The nanobody covers a mostly helical surface of the target, an acetyltransferase (GNAT) domain-containing protein from Kroppenstedtia. One helix and its end supply most of the patch, and a stretch nearer the N-terminus forms its edge. All structures and binding effects here are computed, so however reasonable they look, none has been measured.

The target sequence is: MSFLHLTLTLNPVPPELNTRLQSARSLPGVRFFTLAEIPDDQACRQRLYPLVREGVLDDPGHGSGFESYADFCEKIYPRCYRDHAATQFLAASGEEWIGLCSLILNGDHTARAGLTVVKQPGRGQGIATELKRRSILACLNHGIRRVTTRVYETNHPMLTINRRLGFTEETG

The starting nanobody is: QVQLVESGGGLVQPGRSLRLSCAASGYTIKDELLAWYRQAPGKQRELVASINIKDITNYADSVKGRFTISRDNGKNTVYLQMNSLKPEDTAVYYCNVMINNYWGQGTQVTVSS

The two are predicted to dock like this:
Amino acid sequence: MSFLHLTLTLNPVPPELNTRLQSARSLPGVRFFTLAEIPDDQACRQRLYPLVREGVLDDPGHGSGFESYADFCEKIYPRCYRDHAATQFLAASGEEWIGLCSLILNGDHTARAGLTVVKQPGRGQGIATELKRRSILACLNHGIRRVTTRVYETNHPMLTINRRLGFTEETG
Amino acid sequence: QVQLVESGGGLVQPGRSLRLSCAASGYTIKDELLAWYRQAPGKQRELVASINIKDITNYADSVKGRFTISRDNGKNTVYLQMNSLKPEDTAVYYCNVMINNYWGQGTQVTVSS
Repeated sequence: MSFLHLTLTLNPVPPELNTRLQSARSLPGVRFFTLAEIPDDQACRQRLYPLVREGVLDDPGHGSGFESYADFCEKIYPRCYRDHAATQFLAASGEEWIGLCSLILNGDHTARAGLTVVKQPGRGQGIATELKRRSILACLNHGIRRVTTRVYETNHPMLTINRRLGFTEETG
Repeated sequence: QVQLVESGGGLVQPGRSLRLSCAASGYTIKDELLAWYRQAPGKQRELVASINIKDITNYADSVKGRFTISRDNGKNTVYLQMNSLKPEDTAVYYCNVMINNYWGQGTQVTVSS
């Protein structure tokens, strides 16, 4: 089990990426928003937890399984999500949250792209692509010059999305 | 309802200047990544200039040194100052809120003798 470490350089923005960033997807019945638009309450945590859990299940680096809801609320949600709410990109169909793309901005013009997950009914419809597009534009909005991420080496759909955005494998 | 309304286009002689404005309503631009695009007849739409939340700007090579993007958050408006205009700058110019992909209707700029 291993991860590929990928990097996207935004200084300058690659020409092919500019084209994809202009190609916003219209997805009828799907709302896109950030966690910053959502009140910090129990309803938010209850909606976010199952989505994060599904994404973590797809992450072989977790070894022992999932964190409990209590652990999520105490240890993960504040530090990894609420503290970075403006760059936690979400998609919903009706009341159901069906997609998440996590982005954490660092203070040195770098960012780390974290968990990306789309629930099974929404896969193959471009939701992950649109979430990633929004996350990269947020990087540009905040003056980020370099984005790093790691992707499980057998996660071919995510590797394809990231490579189309211009992420390349690091040599070290 | 979000509305972006461009103005300030027109017909000008080469070497002259124009200032485009894009007024937003139903949406606040102060924390947004904003852009001007242009599209000449028969060509693909291209990014001309962008300005981020920290007022850091980026320009297409063809307009560097001649065009300046700016914003006035108090007026909820983004601007494009276009100096030393050339015939190849002839296009419809659009303002854009990049993340949520909102577009204005466009304003025509024609540079001709």

Numbering runs sequentially along each chain, with no antibody scheme. On the binder, the backbones of D31 and L33 in CDR1 hydrogen-bond to target N141, and the L33 side chain rests against target L137, L140 and N141. In CDR2, N52 bonds to the backbone of target L140 and N141, while I53 bonds to N141 and lies against it and H142. In CDR3, M98 and I99 cover target L137 and bond through their backbones to R133, and N100 bonds to R134. At the edge, binder N101 meets target A24, and framework Y37 meets target Q22.

This design is the first baseline, meaning the best so far, on which each variant is built and against which it is judged. Every swap is in the binder.

With L33->R/N52->Y/M98->W, predicted binding is greatly reduced. The original residues contact the target helix from L137 to N141, and each replacement is bulkier. Crowding is a reasonable guess, but the variant cannot be placed reliably, and no single swap can be blamed.

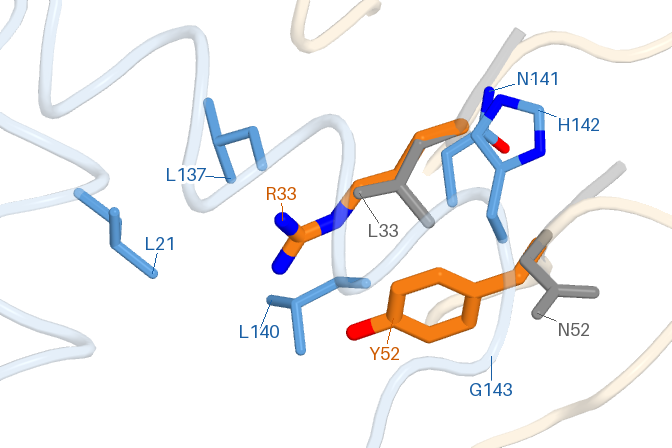
L33->R and N52->Y are laid onto the baseline pose near L137, L140 and N141, with old side chains gray, new ones orange and target residues blue. In every panel, a dashed line is a polar contact in that particular model; the description keeps to bonds found in a majority of the models.

L33->Q alone is strongly disfavored by the calculation, which finds no dependable binding mode. Glutamine could still offer the backbone bond to target N141, so the likelier problem is a polar amide where leucine lay against target L137 and L140.

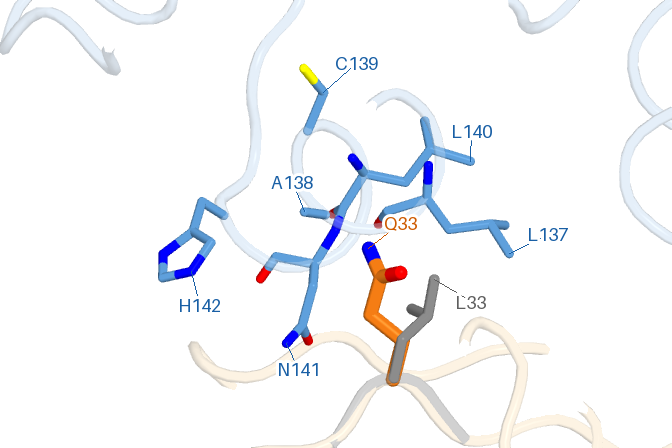
L33->Q is overlaid on the baseline pose beside target L137, L140 and N141.

N100->S leaves predicted binding essentially unchanged. The shorter serine loses the hydrogen bond to target R134 and only grazes that residue, suggesting that the bond adds little. The baseline keeps its asparagine.

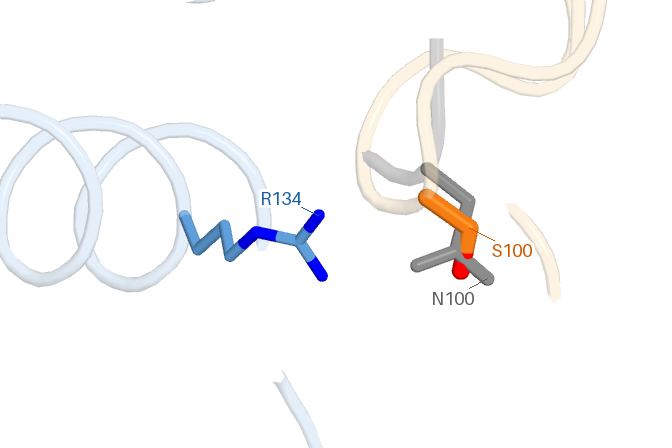
N100->S is shown with target R134.

M98->I/I99->V/N101->D gives a much poorer predicted binder, with no trustworthy placement. Isoleucine branches closer to the backbone than methionine, and valine trims the side chain that spanned target R134, L137 and A138. Either could spoil the fit, though their effects cannot be separated from that of the new charge near target A24.

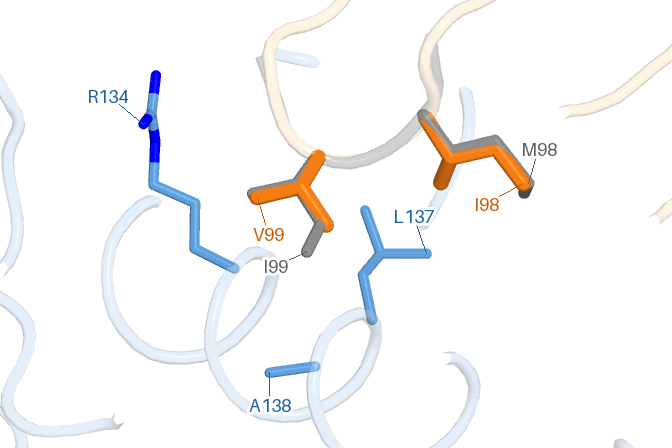
M98->I and I99->V are superposed on the baseline pose by target R134, L137 and A138.

The predicted effect of N52->L/M98->V/N101->M is also strongly negative, and the pose is uncertain. Leucine cannot make the side-chain hydrogen bonds of N52, and valine has less reach toward target L137 than methionine. These are plausible costs, but the swap beside target A24 could contribute too.

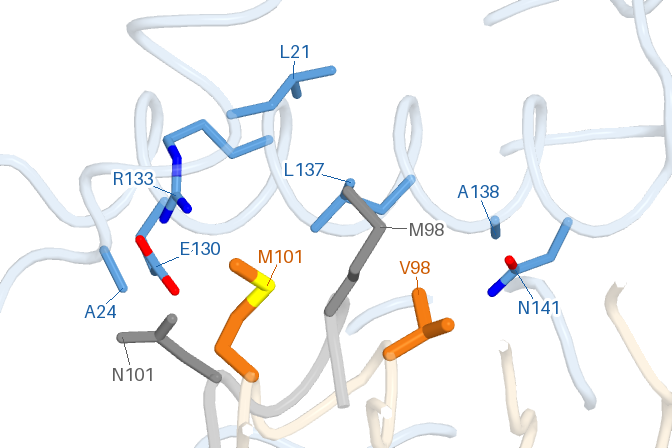
M98->V and N101->M appear with target A24, R133 and L137.

With K54->L/I56->E/N101->D, predicted binding is improved, and all three swaps enter the baseline. Where lysine only brushed target N141, leucine lightly touches N141, H142 and G143. E56 just reaches G143, whereas isoleucine had no stable contact, and D101 stays against A24. Binder N52 loses its bond to the N141 backbone but keeps the one to L140.

Such small changes hardly explain the gain. Each swap makes the binder more negative, which might suit a patch bearing R133 and R134, but none is isolated here.

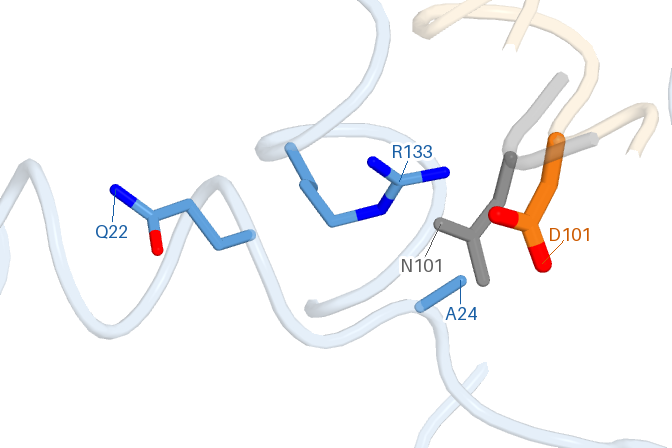
N101->D is drawn with target Q22, A24 and R133.

E32->K/N52->L/I99->L sharply reduces predicted binding and leaves the orientation unresolved. It reverses a charge at the fringe of target N141, removes the amide that bonds to L140, and shifts the branch point of the side chain over L137 and A138. Their shares are unknown.

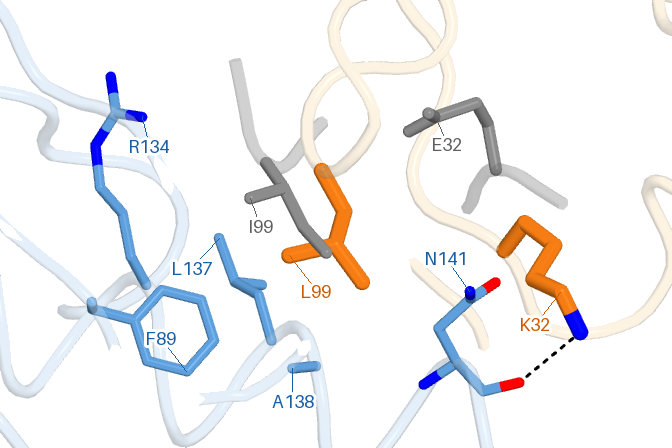
E32->K and I99->L are shown among target R134, L137, A138 and N141.

N58->Y is disfavored by the calculation. Asparagine had no persistent target contact, and tyrosine gains only a glancing one with target N18, while binder D101 loses its contact with A24. The ring may nudge the binder out of position for little return.

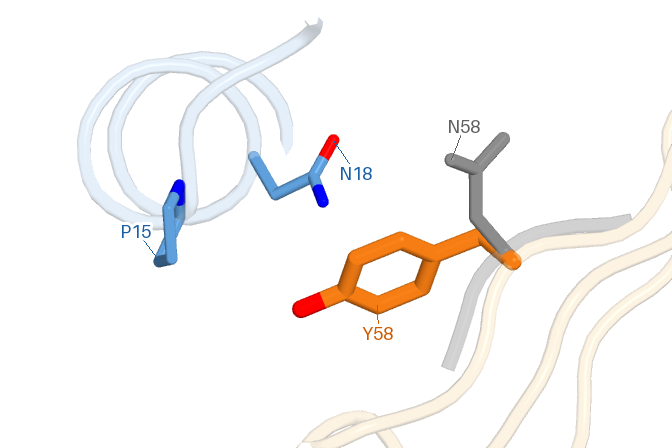
N58->Y is seen with target P15 and N18.

For I99->Y, the predicted effect is large and negative, and no convincing complex emerges. Isoleucine lay across target R134, L137 and A138 while its backbone bonded to R133. A long, flat ring probably cannot fit a spot that suits a compact aliphatic group.

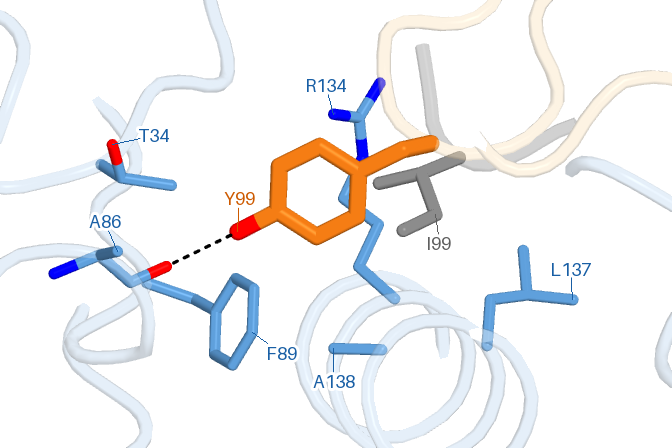
I99->Y is drawn with target F89, R134, L137 and A138.

N52->Y on its own makes a far poorer predicted binder, without a reliable pose. Asparagine sits against target N141 and bonds to the L140 backbone near the end of the helix, where carbonyls commonly lack partners. Tyrosine's hydroxyl presumably lies too far out to substitute.

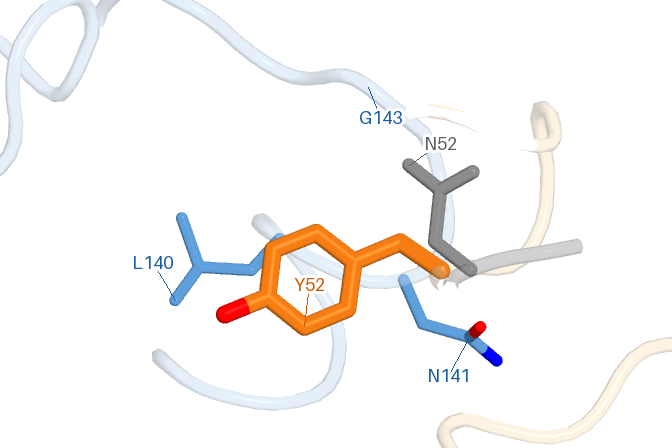
N52->Y is laid onto the baseline pose next to target L140, N141 and G143.

Predicted binding drops steeply with D31->Q/E32->Q/L33->N, and the docking becomes uncertain. D31 bonded to target N141 through its backbone, and E32 scarcely reached it. L33->N puts an amide against target L137, echoing L33->Q, so it is the natural suspect, although the other swaps are not cleared.

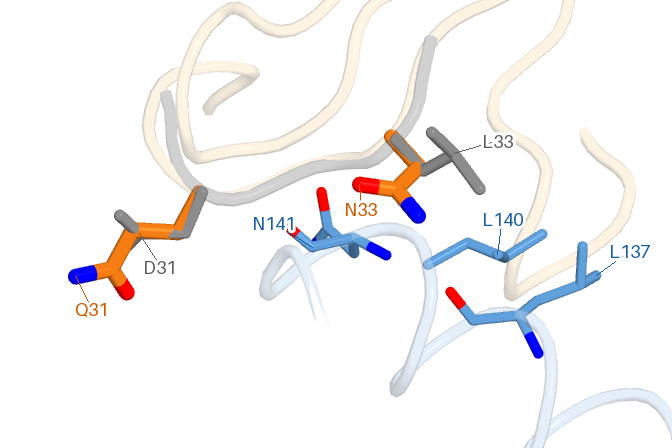
D31->Q and L33->N are overlaid on the baseline pose with target L137, L140 and N141.

The calculation strongly disfavors L33->D and cannot settle on a pose. Aspartate is branched much like leucine, but would bury a charge against target L137. Together with the glutamine result, this suggests that the position needs nonpolar character.

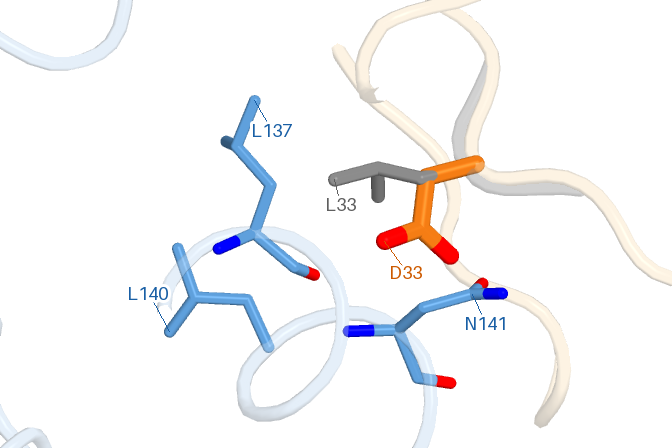
L33->D is superposed on the baseline pose near target L137, L140 and N141.

N52->R greatly reduces predicted binding, again with no credible placement. Arginine has hydrogen-bond donors to spare, but they sit at the end of a long, charged side chain. The bond to the target L140 backbone seems to need a donor at asparagine's short reach.

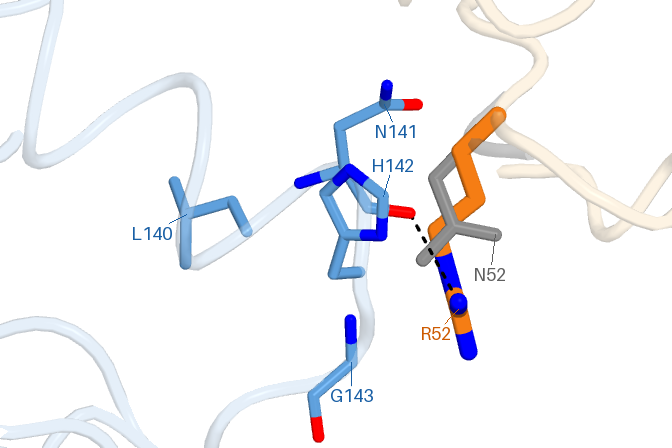
N52->R is shown with target L140, N141, H142 and G143.

E56->D has a positive predicted effect and joins the baseline. Glutamate skimmed target G143, whereas aspartate has no lasting contact, so the contacts do not explain the gain. The charge is kept on a shorter arm, which may simply suit the loop better.

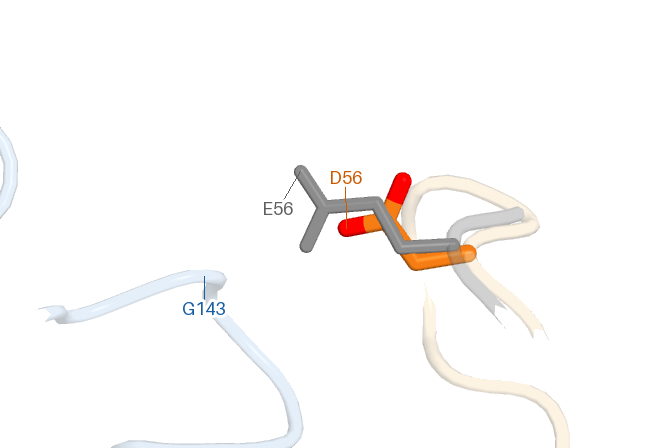
E56->D is pictured with target G143.

D101->N, which restores the starting residue, gives a better predicted binder and is carried forward. Both side chains lie against target A24, where a neutral amide may be easier to shield from water than a carboxylate. This suggests that the earlier three-swap gain came from CDR2, and that negative charge is not helpful everywhere.

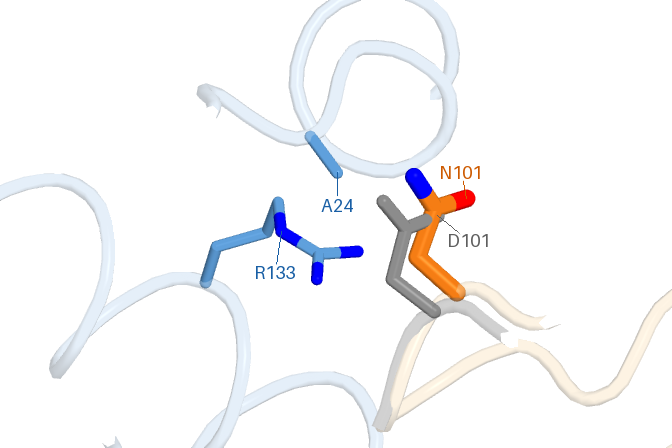
D101->N is drawn with target A24 and R133.

With M98->F, predicted binding is much reduced. Phenylalanine still meets target L137, but the backbone bond to R133 disappears. Binder L33 also loses L137, I99 loses A138, and N100 loses its bond to R134. The rigid ring appears to displace its neighbors where flexible methionine fits among them.

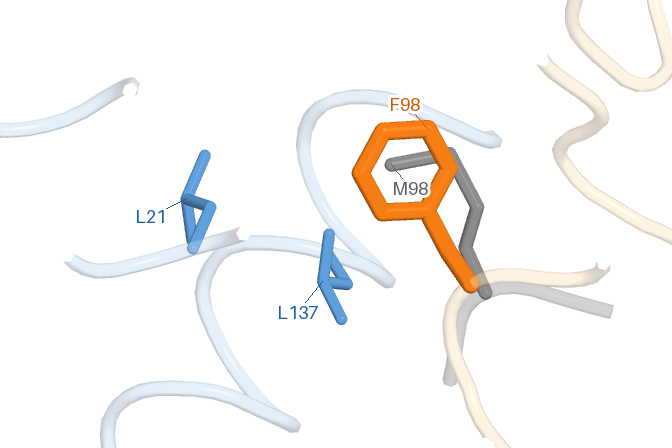
M98->F appears with target L21 and L137.

N52->E is heavily disfavored by the calculation, with no well-defined pose. A carboxylate cannot donate a hydrogen bond to the target L140 carbonyl and would probably be repelled by it. Like the other replacements here, it fails to reproduce a small, neutral donor.

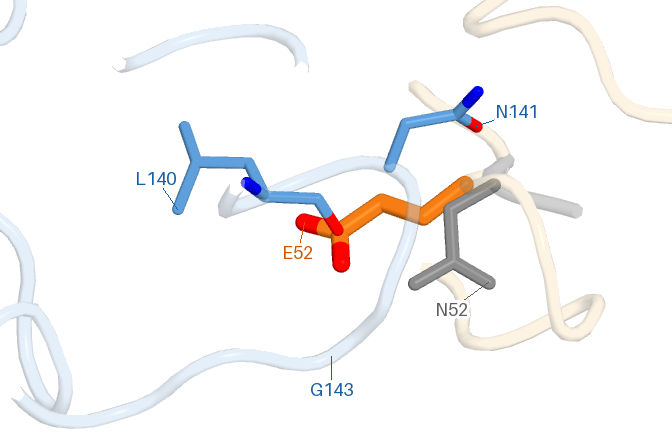
N52->E is laid onto the baseline pose beside target L140, N141 and G143.

The best design overall differs from the start only by K54->L/I56->D, yet it is a far better predicted binder, with a confidently modelled interface. It keeps most of the original contacts, and framework L47 now joins Y37 against target Q22.

Its sequence is: QVQLVESGGGLVQPGRSLRLSCAASGYTIKDELLAWYRQAPGKQRELVASINILDDTNYADSVKGRFTISRDNGKNTVYLQMNSLKPEDTAVYYCNVMINNYWGQGTQVTVSS

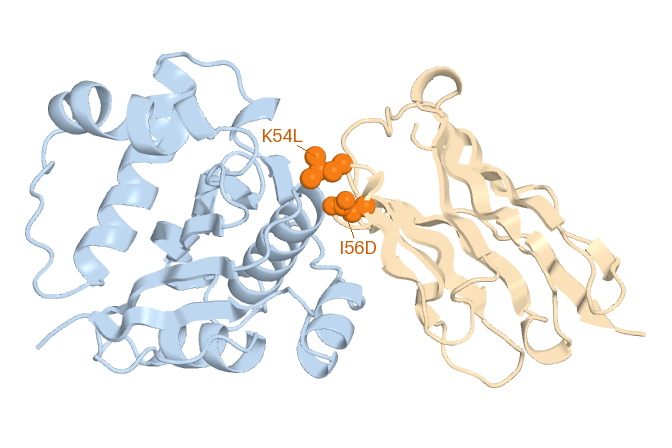
The whole final complex has the target in pale blue, the binder in pale orange, and the side chains that differ from the start as orange spheres.

The predictions favor a binder that covers target L137 with closely fitted nonpolar side chains and meets the helix end with hydrogen bonds. That means leucine at binder position 33, flexible methionine at 98, isoleucine at 99, and asparagine at 52 for the target L140 backbone. In the model, the backbones of binder D31, L33 and I53 hold target N141, and those of M98 and I99 hold R133.

There is more freedom at the rim. The calculation favors leucine at 54 together with aspartate at 56, prefers asparagine to aspartate at 101, and accepts serine at 100. It argues against polar or charged groups at 33, long or charged replacements at 52, and aromatic rings at 52, 58, 98 or 99.